# Mutating an antibody Fv against a DUF4406 domain-containing protein

The target is a DUF4406 domain-containing protein: MKKPLFSKKDIVYIAGPVRGIPKKNAPKFLAVEKFLVETYGCKVLNPVRITDPHVARCHKGRKGKALQREYARHDIDLVFKSTAIFMMSGWDPSVGATAEYYLSRWLMLKIVHEYQLVP

The starting Fv, with heavy chain (HC) and light chain (LC) each numbered sequentially: VH: EVQLVESGGGLVQPGGSLRLSCAASGFTFGRYVMDWVRQAPGKGLEWVADVYVLYRYPIYNQRFKGRFTLSVDRSKNTLYLQMNSLRAEDTAVYYCARREDLGPYFDYWGQGTLVTVSS VL: DIQMTQSPSSLSASVGDRVTITCKASQDIDDYLAWYQQKPGKAPKLLIYSASNLQTGVPSRFSGSGSGTDFTLTISSLQPEDFATYYCQQGYDWPFTFGQGTKVEIK

The two are predicted to dock like this:
Amino acid sequence: MKKPLFSKKDIVYIAGPVRGIPKKNAPKFLAVEKFLVETYGCKVLNPVRITDPHVARCHKGRKGKALQREYARHDIDLVFKSTAIFMMSGWDPSVGATAEYYLSRWLMLKIVHEYQLVP
Amino acid sequence: EVQLVESGGGLVQPGGSLRLSCAASGFTFGRYVMDWVRQAPGKGLEWVADVYVLYRYPIYNQRFKGRFTLSVDRSKNTLYLQMNSLRAEDTAVYYCARREDLGPYFDYWGQGTLVTVSS
Amino acid sequence: DIQMTQSPSSLSASVGDRVTITCKASQDIDDYLAWYQQKPGKAPKLLIYSASNLQTGVPSRFSGSGSGTDFTLTISSLQPEDFATYYCQQGYDWPFTFGQGTKVEIK
Repeated sequence: MKKPLFSKKDIVYIAGPVRGIPKKNAPKFLAVEKFLVETYGCKVLNPVRITDPHVARCHKGRKGKALQREYARHDIDLVFKSTAIFMMSGWDPSVGATAEYYLSRWLMLKIVHEYQLVP
Repeated sequence: EVQLVESGGGLVQPGGSLRLSCAASGFTFGRYVMDWVRQAPGKGLEWVADVYVLYRYPIYNQRFKGRFTLSVDRSKNTLYLQMNSLRAEDTAVYYCARREDLGPYFDYWGQGTLVTVSS
Repeated sequence: DIQMTQSPSSLSASVGDRVTITCKASQDIDDYLAWYQQKPGKAPKLLIYSASNLQTGVPSRFSGSGSGTDFTLTISSLQPEDFATYYCQQGYDWPFTFGQGTKVEIK
């Protein structure tokens, strides 16, 4: 009997590539969230659902490095609030996802990779 | 030896329904995005829909106004296209195609199945 | 939707000719462009992805170039098996869209 990758007590942050992908890969982030909630009953902290709208509202007009820092600050806060991180395929070329991965290692979060869902 | 085999095409009256199937083999189905692409006789190619197989999350070309529904059966490695309220302009060869998640380019195609909508 | 416009719609050429087909996008699509070859009664075959990368198994006489809105497929020395219809396709945003096609015929 295999143990489930996540439990109902988990709070899972989703990390993955955004740059150079249609709609900043938002459709996949949302699909992953729906799947994780339905399969494991866990809570999900999804930066596309949480950070992106917040930064758009609260930091309107910011550009470049200042905007990047606001995204990073809010996403890092979500990682701190999580018990686990889910790494979508293609994350390692992404500077942001790589930073979140190593932060999660530092915080000793449970780390689950997308390839673990595929036999 | 990736293989994609479409079936379920045929003659149908306007307003009718038809379900197309695409049997996939030679690769790990859940690692890919699967697409439907159609081609009217003597015409060009038109993208219909895709699905992240692992997450069962479809994206549709809005041109079809919800008349088409894409689904997957991972136990059978099969992609489906349910077509309802068919019109004469839906007459086409329907291809099943594969792409990698981050590569929006169709590297393998099936042979196609012909749908003819005529009274 | 991003519109893809190919030129020419058709051309006649002889074996050994250099053939150039162009594709123009209605907006900047970076390098998210593919080229396909389709022979009558057959499915399309991927030739070029990411504007300039040759797909495995495709002869080196095929090459692609461009970025942004203007893209080119070149066949350096046309062979008998290259008489087909060629399509460009953008993969930048949904719905993915194709050019209308360029038919390459034997002269």

All structures and binding changes here are computed predictions, not laboratory measurements.

## Trial 1

Problem: Do HC Y55D and LC Y32L reduce the binder's predicted affinity?

Solution: Yes, sharply. HC Tyr55, in CDR-H2, lies among target Ala31, Val32, Phe35 and Leu117 and hydrogen-bonds to Glu114. LC Tyr32, in CDR-L1, hydrogen-bonds to the backbone of target Gly20. With both replaced, the binder cannot be placed reliably, and either mutation could be responsible.

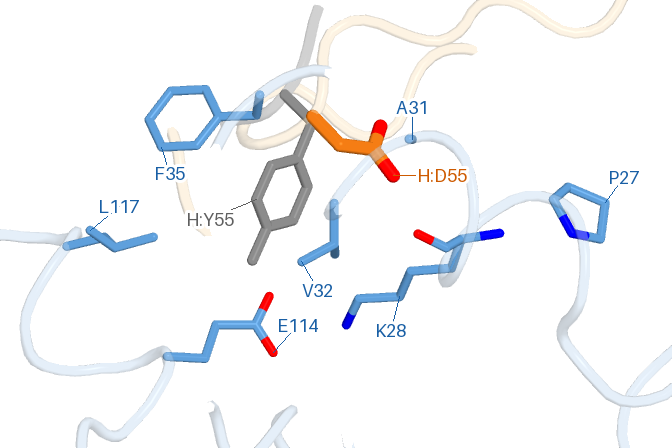
HC Y55D overlaid on the earlier pose near target Phe35, Glu114 and Leu117, with the old side chain gray, the new one orange and target residues blue. In every panel, a dashed line is a polar contact in that particular model; the text goes by what most predictions agree on, which may be fewer bonds.

## Trial 2

Problem: In the model, do HC Y55R and LC Y92L tighten or loosen the complex?

Solution: They loosen it greatly, leaving no dependable arrangement. LC Tyr92, in CDR-L3, only grazes target Pro22, so suspicion falls on HC position 55. Arginine could in principle pair with target Glu114, but its charge probably suits the nonpolar surroundings poorly.

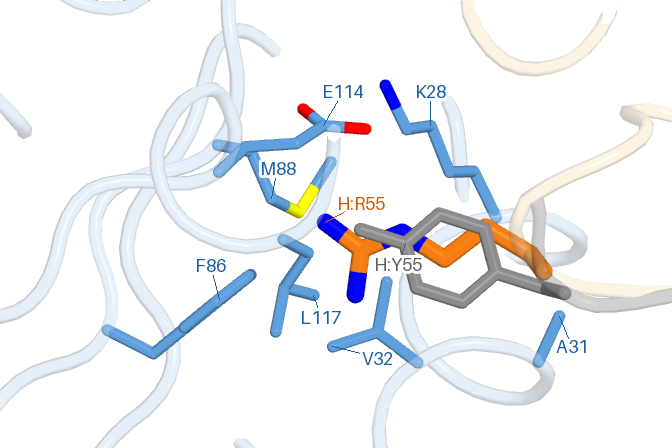
HC Y55R overlaid on the earlier pose near target Val32, Phe86, Glu114 and Leu117.

## Trial 3

Problem: Relative to the best design so far, would HC G30S and LC W94Y be expected to raise or lower binding?

Solution: Neither; binding likely stays about the same, and they are not kept. In CDR-L3, the smaller LC Tyr94 retains target Pro27 but gives up Pro22 and Lys23, while HC Leu102 loses target Pro17. HC position 30, in CDR-H1, shifts its glancing contact from target Val118 to Pro119. The lost contacts appear dispensable here.

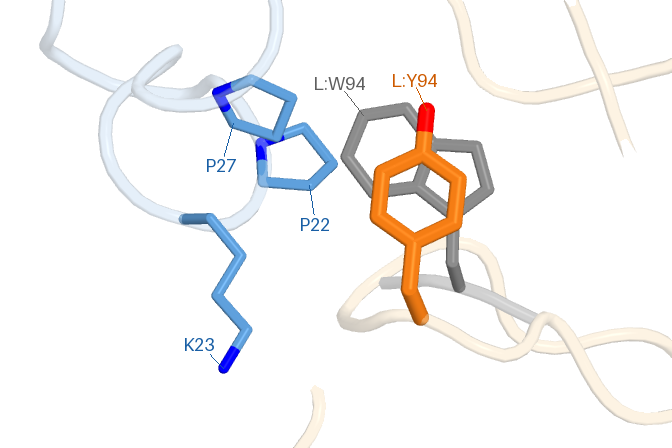
LC W94Y beside target Pro22, Lys23 and Pro27.

## Trial 4

Problem: Do HC Y55D and HC Y57S reduce the computed affinity?

Solution: Yes, by a wide margin, and the binding mode becomes uncertain. CDR-H2 loses both the ring beside target Phe35 and the HC Tyr57 ring resting on target Ala31. Two short polar side chains presumably cover this helical surface poorly, and the aspartate may also repel target Glu114.

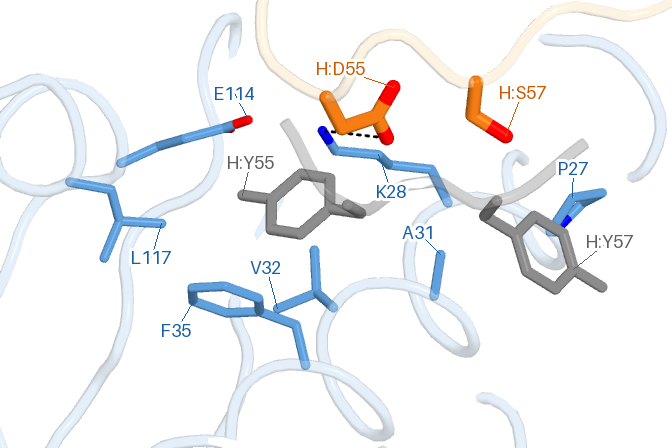
HC Y55D and HC Y57S with target Ala31, Val32, Phe35, Glu114 and Leu117.

## Trial 5

Problem: Do HC R31Y and LC W94H tighten or loosen the modelled complex?

Solution: They loosen it. HC position 31, in CDR-H1, meets target Val118 either way, but LC His94 holds none of tryptophan's contacts steadily. Elsewhere, HC Leu102 loses target Ile21, LC Tyr32 shifts its packing from target Gly20 to Pro22, and HC Tyr57 gains target Lys34. Histidine may be too small and polar to cover target Pro27, though its effect is not isolated.

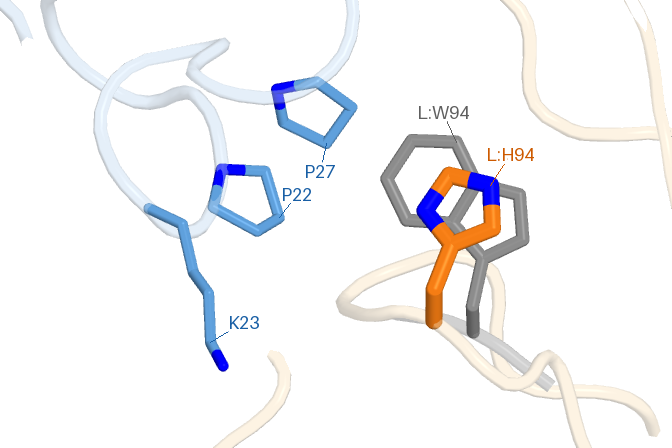
LC W94H beside target Pro22, Lys23 and Pro27.

## Trial 6

Problem: Would HC R56I and HC L102D be expected to raise or lower binding?

Solution: Neither; predicted binding is about level, so the starting design stays. HC position 56, in CDR-H2, has no lasting target contact before or after. In CDR-H3, HC Asp102 keeps target Ile21 but loses Pro17. New contacts may compensate: HC Tyr52, Leu54 and Tyr57 reach target Pro27, Glu114 and Lys34, respectively.

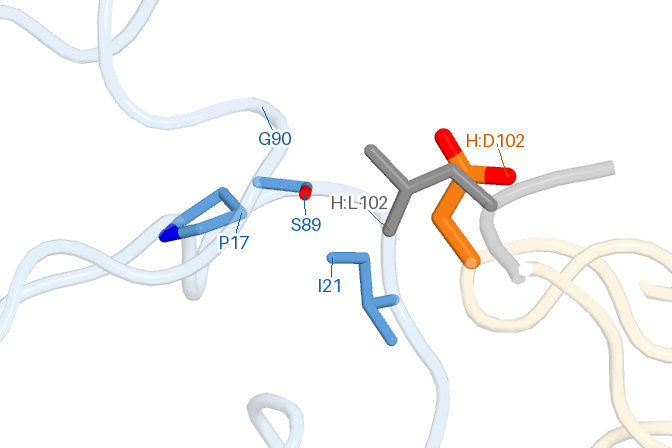
HC L102D with target Pro17, Ile21, Ser89 and Gly90.

## Trial 7

Problem: Do HC Y52A and HC Y57I reduce the predicted affinity?

Solution: Yes, severely, and no trustworthy complex emerges. In CDR-H2, HC Tyr52 normally leans against target Lys28, and HC Tyr57 against target Ala31. Alanine probably cannot reach the lysine, and branched isoleucine may be a poor substitute for a flat ring. The two effects cannot be separated here.

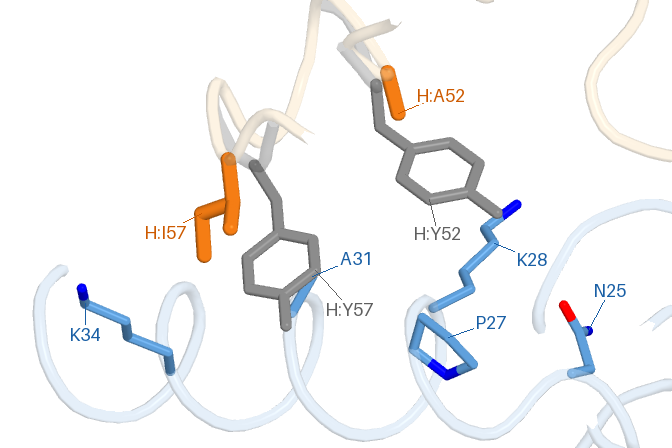
HC Y52A and HC Y57I with target Pro27, Lys28, Ala31 and Lys34.

## Trial 8

Problem: In the model, does HC Y52E tighten or loosen the complex?

Solution: It loosens it drastically, leaving the binder's position unresolved. Glutamate beside target Lys28 sounds attractive, but that lysine already has a salt bridge with HC Asp101. Lysine also has a long hydrocarbon stem, and HC position 52 plausibly needs nonpolar bulk to lie against it.

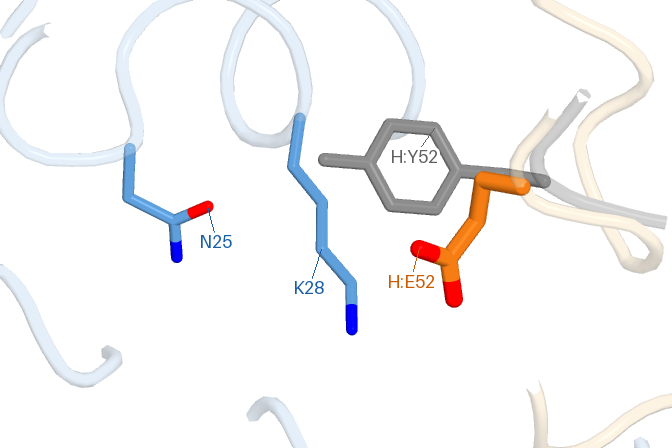
HC Y52E near target Asn25 and Lys28.

## Trial 9

Problem: Relative to the best design so far, would HC Y57V and LC W94Y be expected to raise or lower binding?

Solution: Lower it, most likely. HC Val57 still touches target Ala31, and LC Tyr94 again keeps only target Pro27. Since LC W94Y is tolerated in trial 3, albeit with another partner, valine is the likelier cause, perhaps because it covers less of the helix than tyrosine.

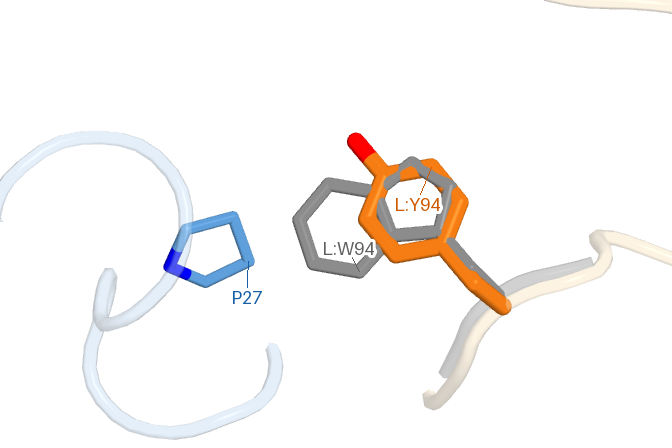
LC W94Y at target Pro27, with the old binder overlaid on the new pose.

## Trial 10

Problem: Does HC Y55L reduce the binder's computed affinity?

Solution: Yes, greatly, and this mutation alone leaves the model without a convincing complex. Leucine is nonpolar, like target Val32, Phe35 and Leu117, but lacks tyrosine's ring and the hydroxyl that bonds to target Glu114. Hydrophobicity by itself seems insufficient here.

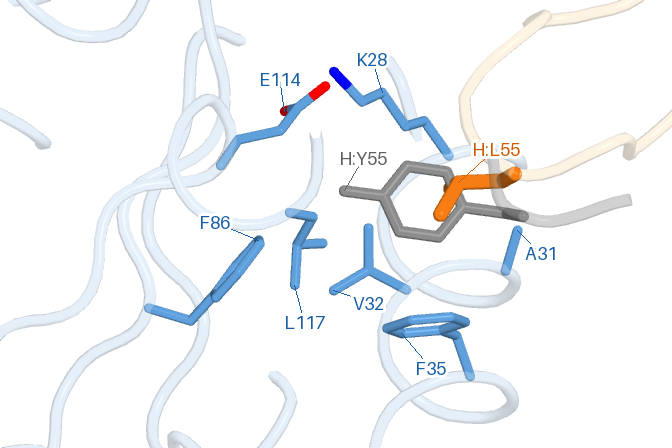
HC Y55L among target Val32, Phe35, Phe86, Glu114 and Leu117.

## Trial 11

Problem: Does LC Y32F tighten or loosen the modelled complex?

Solution: It tightens it, giving a new best design so far. Removing the hydroxyl sacrifices the hydrogen bond to target Gly20, yet the ring now lies along Gly20, Ile21 and Pro22. HC Leu54, Tyr57 and Pro104 also gain target Glu114, Lys34 and Pro22, respectively. Freed from the geometry of that bond, the ring may settle more fully against the target loop.

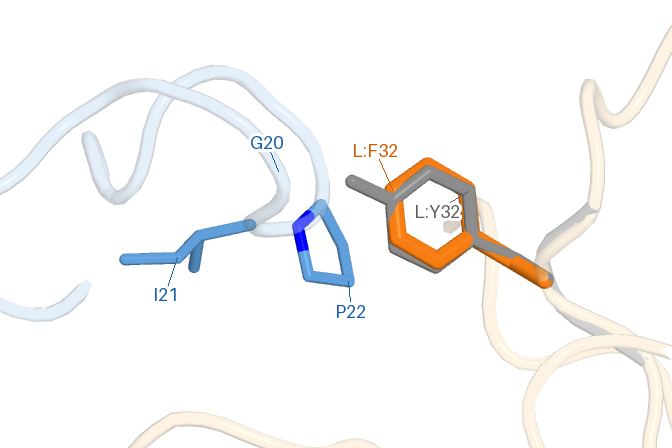
LC Y32F at target Gly20, Ile21 and Pro22, with the old binder overlaid on the new pose.

## Trial 12

Problem: Added to LC Y32F, would HC R31K and LC Y92D be expected to raise or lower binding?

Solution: Raise it, most likely, and both are carried forward. The contacts do not explain why: HC Lys31 meets target Val118 as arginine does, and LC position 92 still only brushes target Pro22 and Lys23. Attraction between the aspartate and that lysine is possible, but neither mutation can be credited alone.

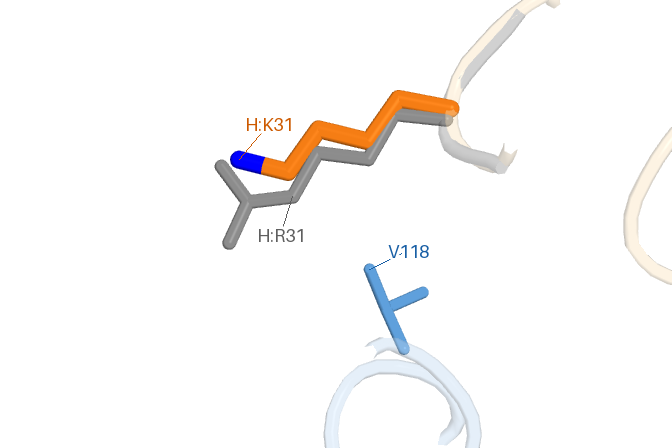
HC R31K beside target Val118.

## Trial 13

Problem: Does HC G30S reduce the predicted affinity of the best design so far?

Solution: No, it leaves it about as is, and glycine stays. HC Gly30 has no persistent target contact, and serine merely skims target Val118 and Pro119, apparently too lightly to matter.

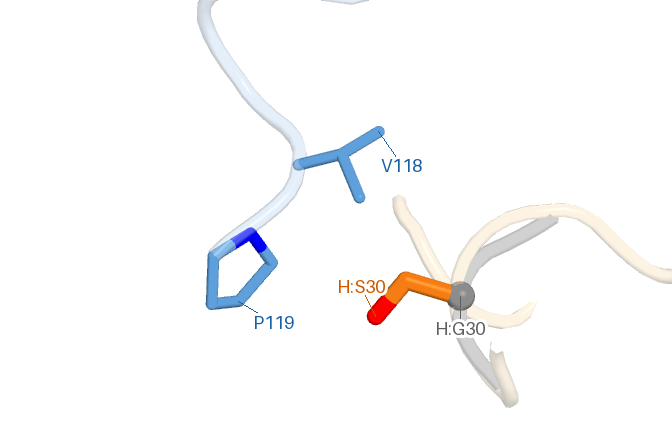
HC G30S near target Val118 and Pro119.

## Trial 14

Problem: In the model, do HC Y55F and LC F32W tighten or loosen the complex?

Solution: They loosen it severely, and the binder has no reliable placement. HC Phe55 keeps the ring but cannot hydrogen-bond to target Glu114, while LC Trp32 may be too bulky for the target loop from Gly20 to Pro22. Either could explain the loss, so a need for the hydroxyl remains unproven.

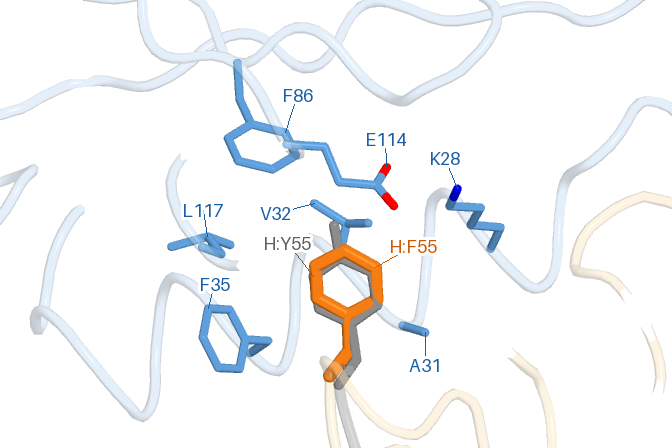
HC Y55F among target Val32, Phe35, Phe86, Glu114 and Leu117.

## Trial 15

Problem: Would HC R56K and LC D93L be expected to raise or lower binding?

Solution: Lower it, most likely, and by a lot. HC position 56 still makes no stable contact. In CDR-L3, LC Leu93 stays against target Lys23 but loses aspartate's salt bridge, the probable cause. LC Asp92 forms its own bridge to that lysine, which apparently cannot make up the difference.

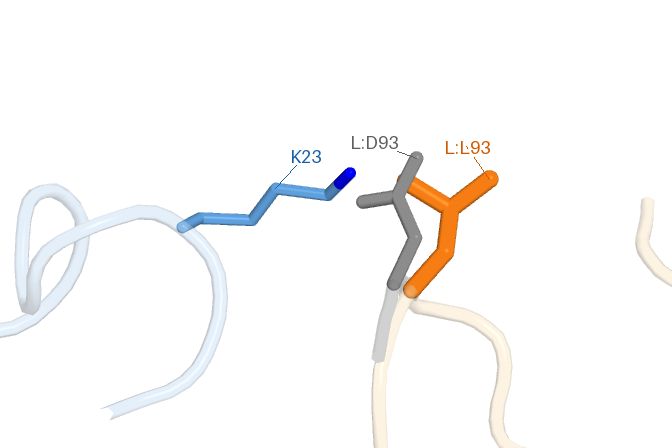
LC D93L beside target Lys23.

## Trial 16

Problem: Do HC Y52M and LC D30Y reduce the computed affinity?

Solution: No, they raise it, and both are kept. HC Met52 contacts target Pro27 and Lys28, as tyrosine does by this stage, so a ring seems unnecessary. LC position 30, in CDR-L1, has no sustained target contact either way. LC Asp92 gains a salt bridge to target Lys23, this time alongside LC Asp93. That may explain the improvement, but which mutation brings it about is unknown.

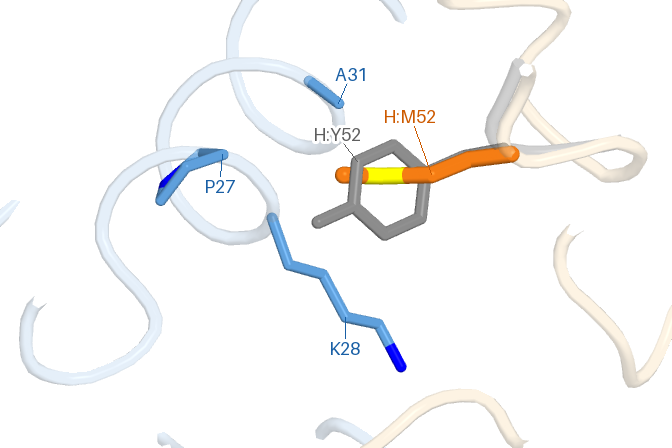
HC Y52M with target Pro27, Lys28 and Ala31.

## What this target wants from a binder

The overall best design carries HC R31K and Y52M with LC D30Y, Y32F and Y92D, and is predicted to bind far better than the start.

Its sequence: VH: EVQLVESGGGLVQPGGSLRLSCAASGFTFGKYVMDWVRQAPGKGLEWVADVMVLYRYPIYNQRFKGRFTLSVDRSKNTLYLQMNSLRAEDTAVYYCARREDLGPYFDYWGQGTLVTVSS VL: DIQMTQSPSSLSASVGDRVTITCKASQDIYDFLAWYQQKPGKAPKLLIYSASNLQTGVPSRFSGSGSGTDFTLTISSLQPEDFATYYCQQGDDWPFTFGQGTKVEIK

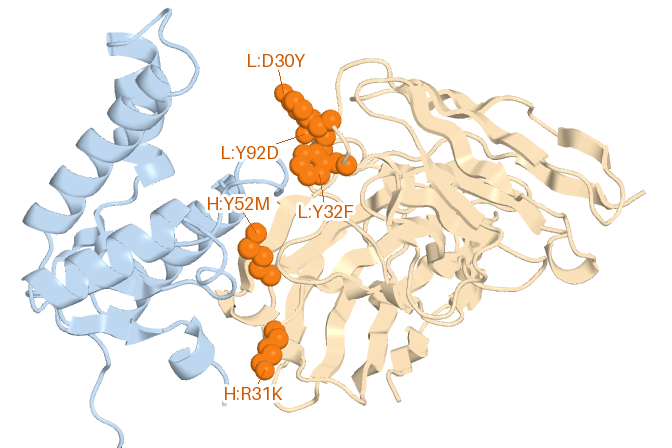
The final complex, with the target pale blue, the binder pale orange and side chains that differ from the start as orange spheres.

On the target's helices, the predictions favor an anchor built from CDR-H2. HC Tyr55 supplies a ring for target Val32, Phe35 and Leu117 and a hydrogen bond to Glu114, flanked by HC Leu54 and Tyr57. HC position 52 suits a sizeable, uncharged side chain such as methionine or tyrosine against target Pro27 and Lys28, while HC Asp101 pairs with the lysine's charge.

Along the target's loop, they favor LC Phe32 over target Gly20 to Pro22, and aspartates at LC positions 92 and 93 for target Lys23. Tryptophan or tyrosine at LC position 94 covers nearby target Pro27. HC positions 30, 56 and 102 appear more forgiving.

The predictions argue most directly against leucine at HC position 55 and glutamate at HC position 52. With less certainty, since the mutations come in pairs, they also disfavor the other replacements tried for HC Tyr55, alanine at HC position 52, smaller residues at HC position 57, histidine at LC position 94 and removing the charge of LC Asp93.